Tuning a nanobody against trafficking protein particle complex subunit 6A

The target, trafficking protein particle complex subunit 6A from the squirrel family (Sciuridae), is represented by this sequence: MADAVLFEFLHTEMVAELWTPDPDPGSGGQKTCPSVLESMGFRVGQALGERLPRDTPAFREELDVLKFLCKDLWVAVFQKQMDGLRTNHQGTYVLQDNSFPLLVPMASGLQYLEEAPKFLAFTCGLLCGALHTLGFQSLVTASVAALPACKFQVVIQKP

The starting nanobody is: EVQLVESGGGLVQPGGSLRLSCAASGRIFSNSPMAWYRQAPGKGRELVAGIAGADRIEYADSVKGRFTISRDNAKNTLYLQMNSLRPEDTAVYYCAASKEIVYGPLPFLEDYFDYWGQGTLVTVSS

Backbone model:
């Protein structure tokens, strides 16, 4: 029981401590902020995007970066690969994990599917941050139809 | 499986109002996206309004201030109140719903919607 279990426990405590369903209203001209969990994920993702590709040849195209996320990054964080990568439209990618480690305790603990969003916020930030370091502005939206599976839709924004 | 049935379409004069309803025959989570789309003849289908949870509501620019989306979770029904109707609003209006709970900045992408109604025609004409 190594780094993956420690991360899962830490993440669960981070969610319990830091999740807020409604960002603070009216902070003097600030309109919309990412959640704290998303912001933390973004910074970790930036660091991973900087450190992990050192053994990888230069990415040739956008799809190579998405493959890196599904393989090398996912293994570094979750000790597994994603189960699927597909595209629906130019600039839109769907990353699939059929047994996402941060959702698995919910599936076996009889928790409701409606709780899933707070367990995805950090990871959405992580993907955004890693993509940002690798040279891509992105929007990442997560979705869950049945626990413990999830999808991450990644829209690459054009410069 | 969820079935969506739209009602409330019809012929109305410019400046008039209509209220569309969409009854769902199955479970849709309160924080799953639901939306109204429309398709005018010869055009692609476009988002009119979307709602996800209590406070995620979006409108197309062309309908802001005139249309109001709402959802009654107890009745499992989605509504679209359409005021100050214009001839350009003439289209088939579709109710759409997702089986997925969505977190993030783009909750109303068409690809999220698993269930679609058959549509209800709204005609705005003299």

Residues are numbered sequentially along each chain, without an antibody scheme. The target site combines a helical face, including E38, L113, E114 and P117, with a strand running from L139 to V144. The binder's CDR3 loop pairs with this strand through backbone hydrogen bonds and sets I101 and Y103 against the helices, while CDR1 meets target L113 and E114.

All structures, and all gains, losses and ties in binding, are computed rather than measured. Each mutant is built on the best design so far, called the parent.

S30->Y with I101->Y in the binder produces looser predicted binding than the parent. Position 30 gives up a marginal contact with target E114, and binder F29 leaves target L113, although Y101 retains the isoleucine's partners. This mutant cannot separate the effects of the two mutations.

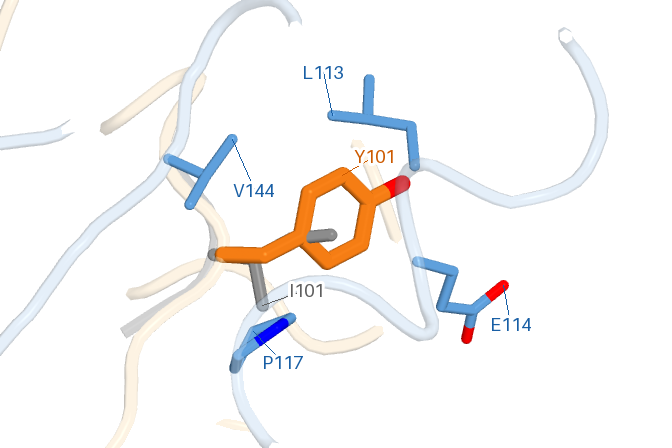
I101->Y, with the old side chain gray, the new one orange, and target L113, E114, P117 and V144 blue. Throughout, dashed lines are the polar contacts of just the one model drawn; the text counts only contacts that most of the models share.

With Y112->K, the binder is predicted to hold the target about as firmly, and the parent stays. This CDR3 tyrosine rests on target T141 and Q153, whereas lysine reaches only Q153. The aromatic ring therefore seems to contribute little.

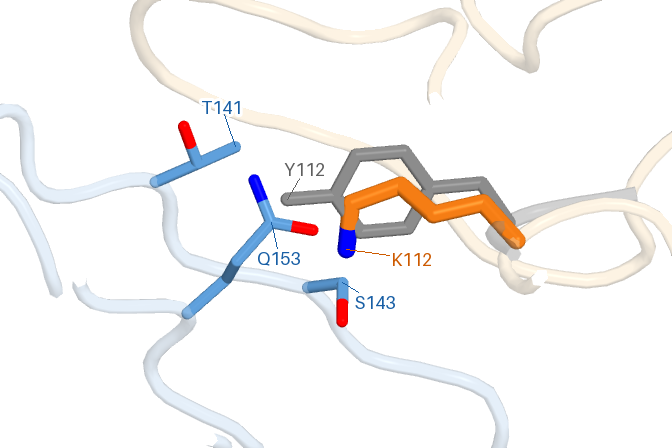
Y112->K beside target T141, S143 and Q153.

The mutant combining N31->V and P105->A is a better predicted binder and becomes the parent. In CDR1, V31 replaces a hydrogen bond to the backbone of target E114 with packing. In CDR3, A105 still touches target L139 and adds backbone hydrogen bonds with target V140 and T141. Alanine has the amide hydrogen that proline lacks, which plausibly extends the strand pairing, but neither mutation is tested alone.

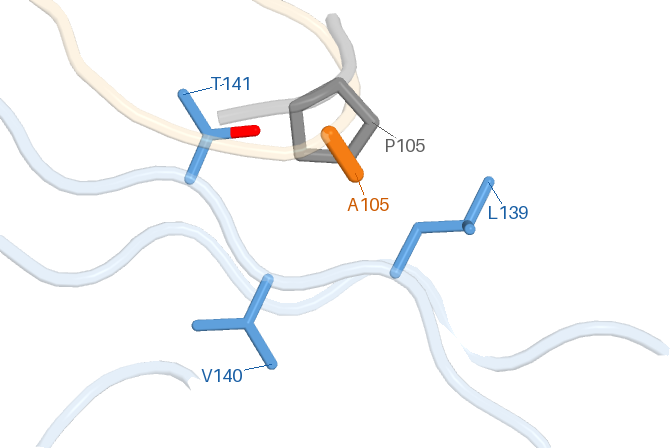
P105->A beside target L139, V140 and T141.

Here F29->N is examined, and predicted binding is diminished. Phenylalanine lies against target L113 and E114. Asparagine hydrogen-bonds to E114 but loses L113, suggesting that a polar bond is a poor exchange for nonpolar contact at this spot.

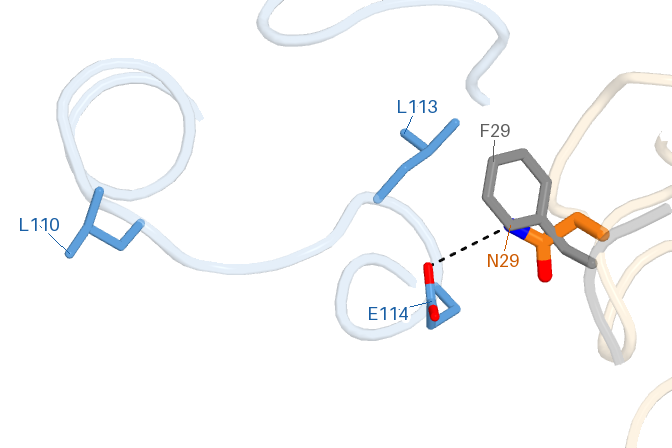
F29->N beside target L110, L113 and E114.

Our model estimates that I101->Y alone greatly diminishes binding. Tyrosine preserves the packing against target L113 and P117 and the backbone bond to target V144, so its own contacts do not explain the drop. Binder F29 loses target E114, perhaps because the larger ring at 101 disturbs its surroundings.

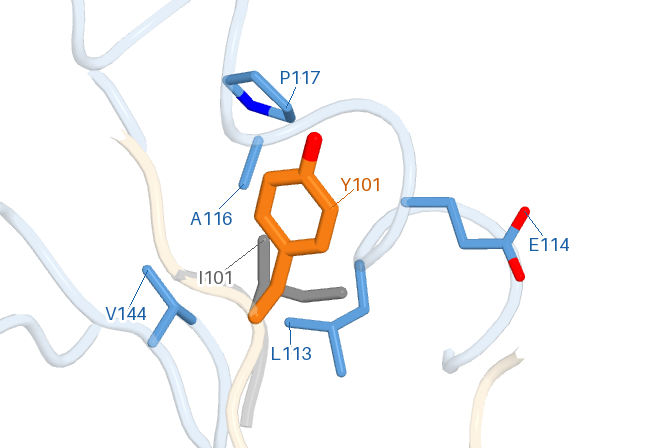
I101->Y beside target L113, E114, P117 and V144.

Per the model, Y103->R lowers affinity sharply. Tyrosine hydrogen-bonds to target E38 and fits against target P117, A121 and C124. Arginine forms salt bridges with target D22 and E38 and touches target W19 and L120, but loses A121 and C124. Charge pairing apparently cannot replace the fit of a rigid ring with a polar tip.

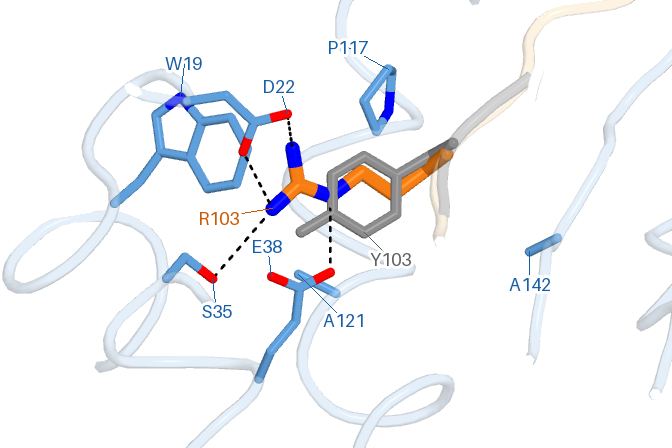
Y103->R beside target W19, D22, E38, P117 and A121.

Y59->W produces roughly equivalent predicted binding and is not kept. Neither aromatic side chain at this CDR2 position makes lasting contact with the target, so the larger ring probably has nothing to add.

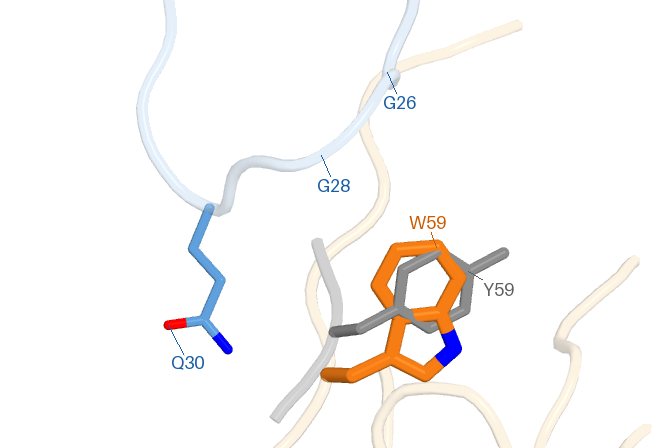
Y59->W with target G26, G28 and Q30.

With F29->M and Y103->V, the binder is expected to hold the target far less firmly. Methionine keeps the contacts with target L113 and E114. Valine retains the backbone bond to target A142 but loses target E38, A121 and C124. The contacts point to position 103, although the pair leaves the cause uncertain.

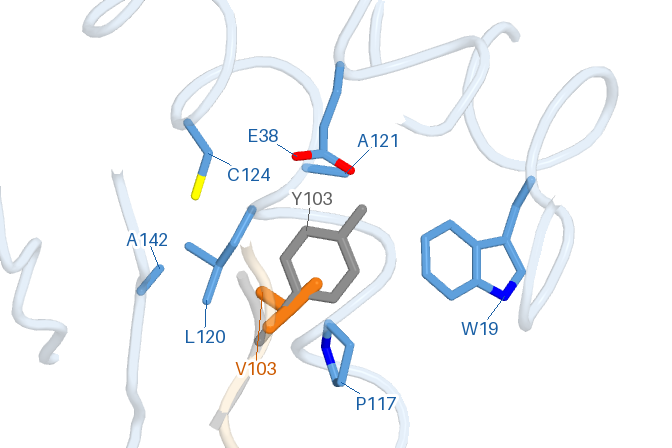
Y103->V beside target E38, P117, A121, C124 and A142.

The F29->L mutant is modelled as a better binder and becomes the parent. Leucine touches target L113 and E114 as phenylalanine does, so the contacts leave the gain unexplained; a smaller nonpolar group may simply fit more easily. A hydrogen bond from binder Y112 to target Q153 disappears here, as in several rejected mutants, and so appears dispensable.

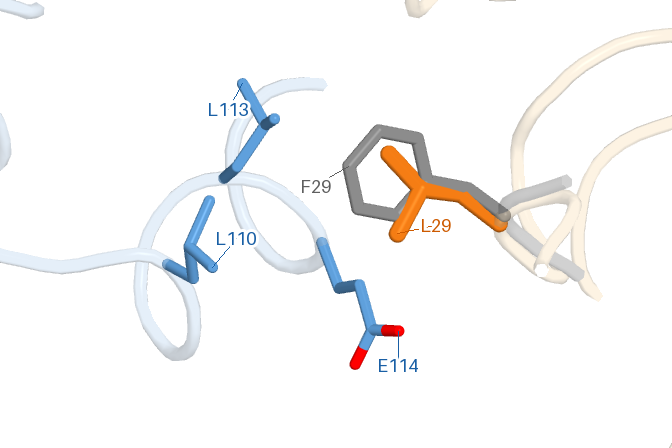
F29->L beside target L110, L113 and E114.

Next A54->F is examined, and predicted binding is enhanced. Alanine at this CDR2 position has no stable contact, whereas phenylalanine reaches target W19, P117 and K118. The ring probably buries additional nonpolar surface, which tryptophan, proline and the stem of lysine all offer. F54 joins the parent.

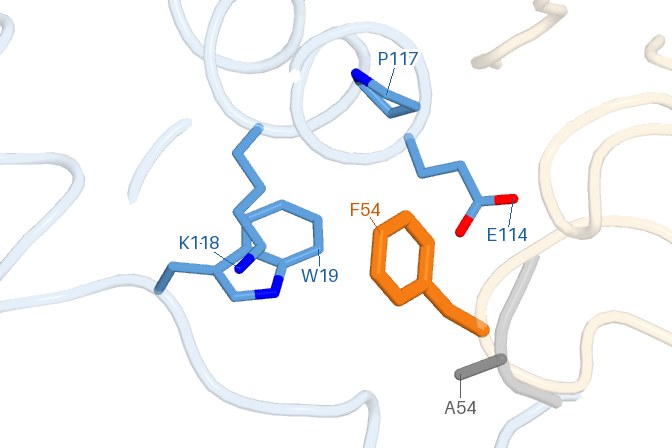
A54->F beside target W19, P117 and K118.

Our model estimates that Y103->R, made in this new parent, greatly weakens binding. Arginine again pairs with target D22 and E38 and loses target A121, while binder I101 stops packing against target V144. The salt bridges may not repay the cost of withdrawing a charged group from water.

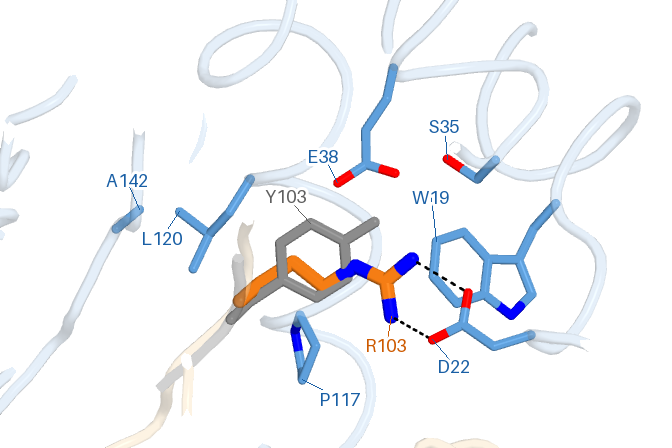
Y103->R beside target W19, D22, E38, P117 and L120.

Per the model, Y103->I lowers affinity steeply. Isoleucine keeps target W19, P117 and the backbone bond to A142, but loses E38, L120 and A121. Binder I101 also loses packing against target A116 and V144. Hydrophobicity alone seems insufficient without tyrosine's reach and hydroxyl.

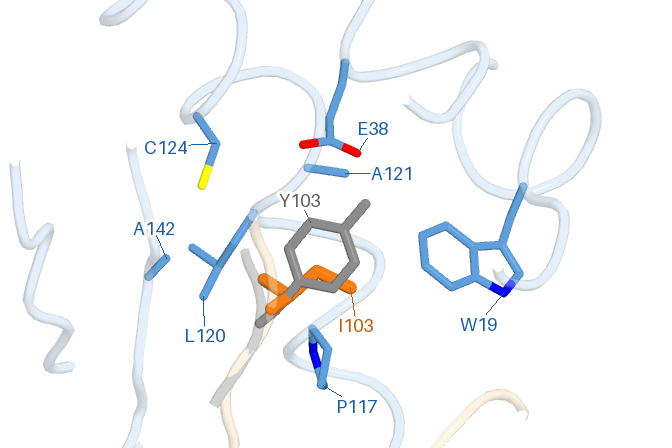
Y103->I beside target W19, E38, P117, L120 and A121.

G104->Y produces far looser predicted binding than the parent. The glycine only grazes target V140 and T141, and the mutant cannot be placed reliably on the target, so its contacts are unknown. This stretch of CDR3 may need glycine's small size or backbone freedom to lie along the strand.

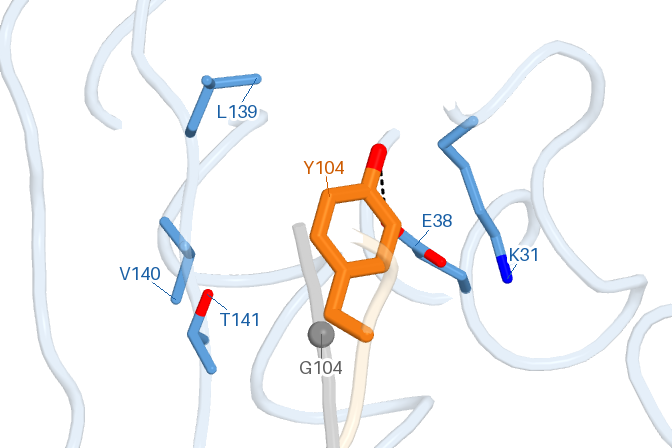
G104->Y with target E38, L139, V140 and T141.

With R56->D, the binder is predicted to hold the target less firmly. This CDR2 position is peripheral: arginine skims target T32, and aspartate skims target K31. Elsewhere, target E114 exchanges a salt bridge with binder R27 for a hydrogen bond with binder S30. The local contacts explain little, and the charge reversal may act indirectly.

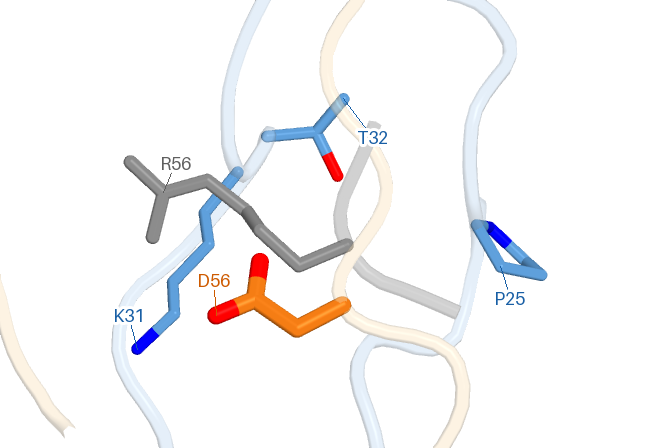
R56->D with target P25, K31 and T32.

The mutant combining V102->L and L106->W is a much worse predicted binder than the parent. L102 makes fuller contact with target S143, while W106 keeps target L139 but loses V155, and binder Y112 leaves target S143. Tryptophan may be too bulky for the surface that leucine covers, though either mutation could be responsible.

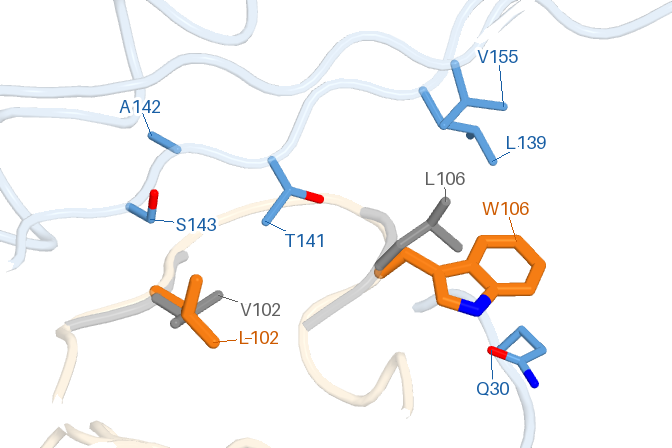
V102->L and L106->W beside target L139, T141, S143 and V155.

Here L29->I and Y103->I are examined together, and predicted binding is greatly diminished. Position 29 shifts from target L113 to E114, and I103 again loses target E38, L120 and A121. Since Y103->I alone causes a large drop, little can be concluded about L29->I.

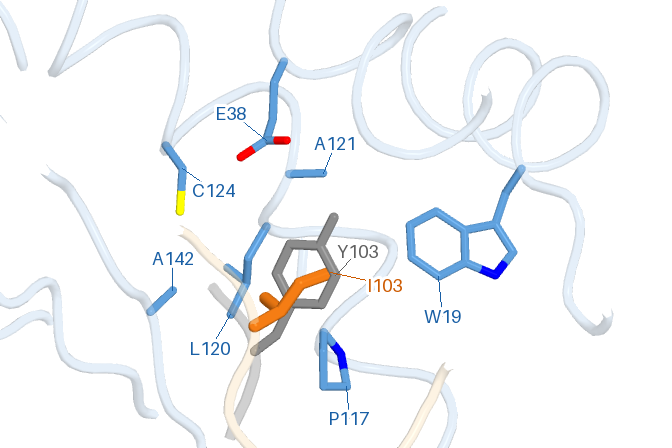
Y103->I beside target E38, L120, A121 and A142.

The best design overall carries F29->L, N31->V, A54->F and P105->A. It is predicted to bind far better than the starting nanobody, and its interface is modelled with confidence.

Its sequence is: EVQLVESGGGLVQPGGSLRLSCAASGRILSVSPMAWYRQAPGKGRELVAGIAGFDRIEYADSVKGRFTISRDNAKNTLYLQMNSLRPEDTAVYYCAASKEIVYGALPFLEDYFDYWGQGTLVTVSS

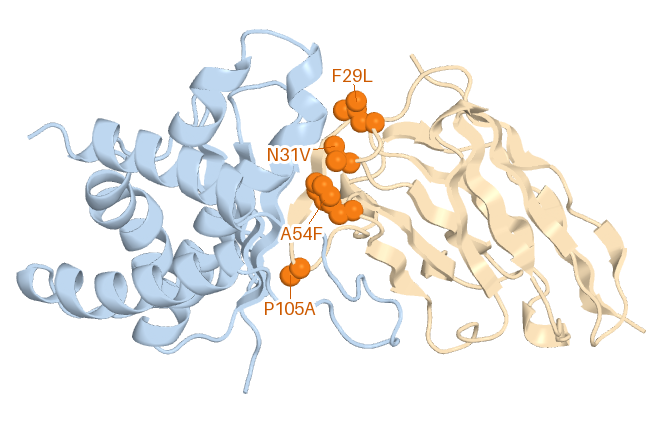
The final complex, with the target pale blue, the binder pale orange and the mutated side chains as orange spheres.

The predictions favor a binder whose CDR3 backbone bonds along the target strand from V140 to V144. In that loop they favor isoleucine at 101, against target L113 and P117, and tyrosine at 103, with its ring on the helical face and its hydroxyl at target E38. Glycine is preferred at 104. Alanine at 105 and leucine at 106 complete the pairing, though the evidence for each comes from a double mutant.

Around this core, the predictions favor nonpolar binder side chains: leucine at 29 against target L113, phenylalanine at 54 against target W19, P117 and K118, and, less certainly, valine at 31. Binder positions 59 and 112 tolerate the replacements tried. The changes to avoid, on this computed evidence, are arginine or a shorter aliphatic residue at 103, a bulky tyrosine at 101 or 104, asparagine at 29, aspartate at 56, and enlarging 102 and 106 together.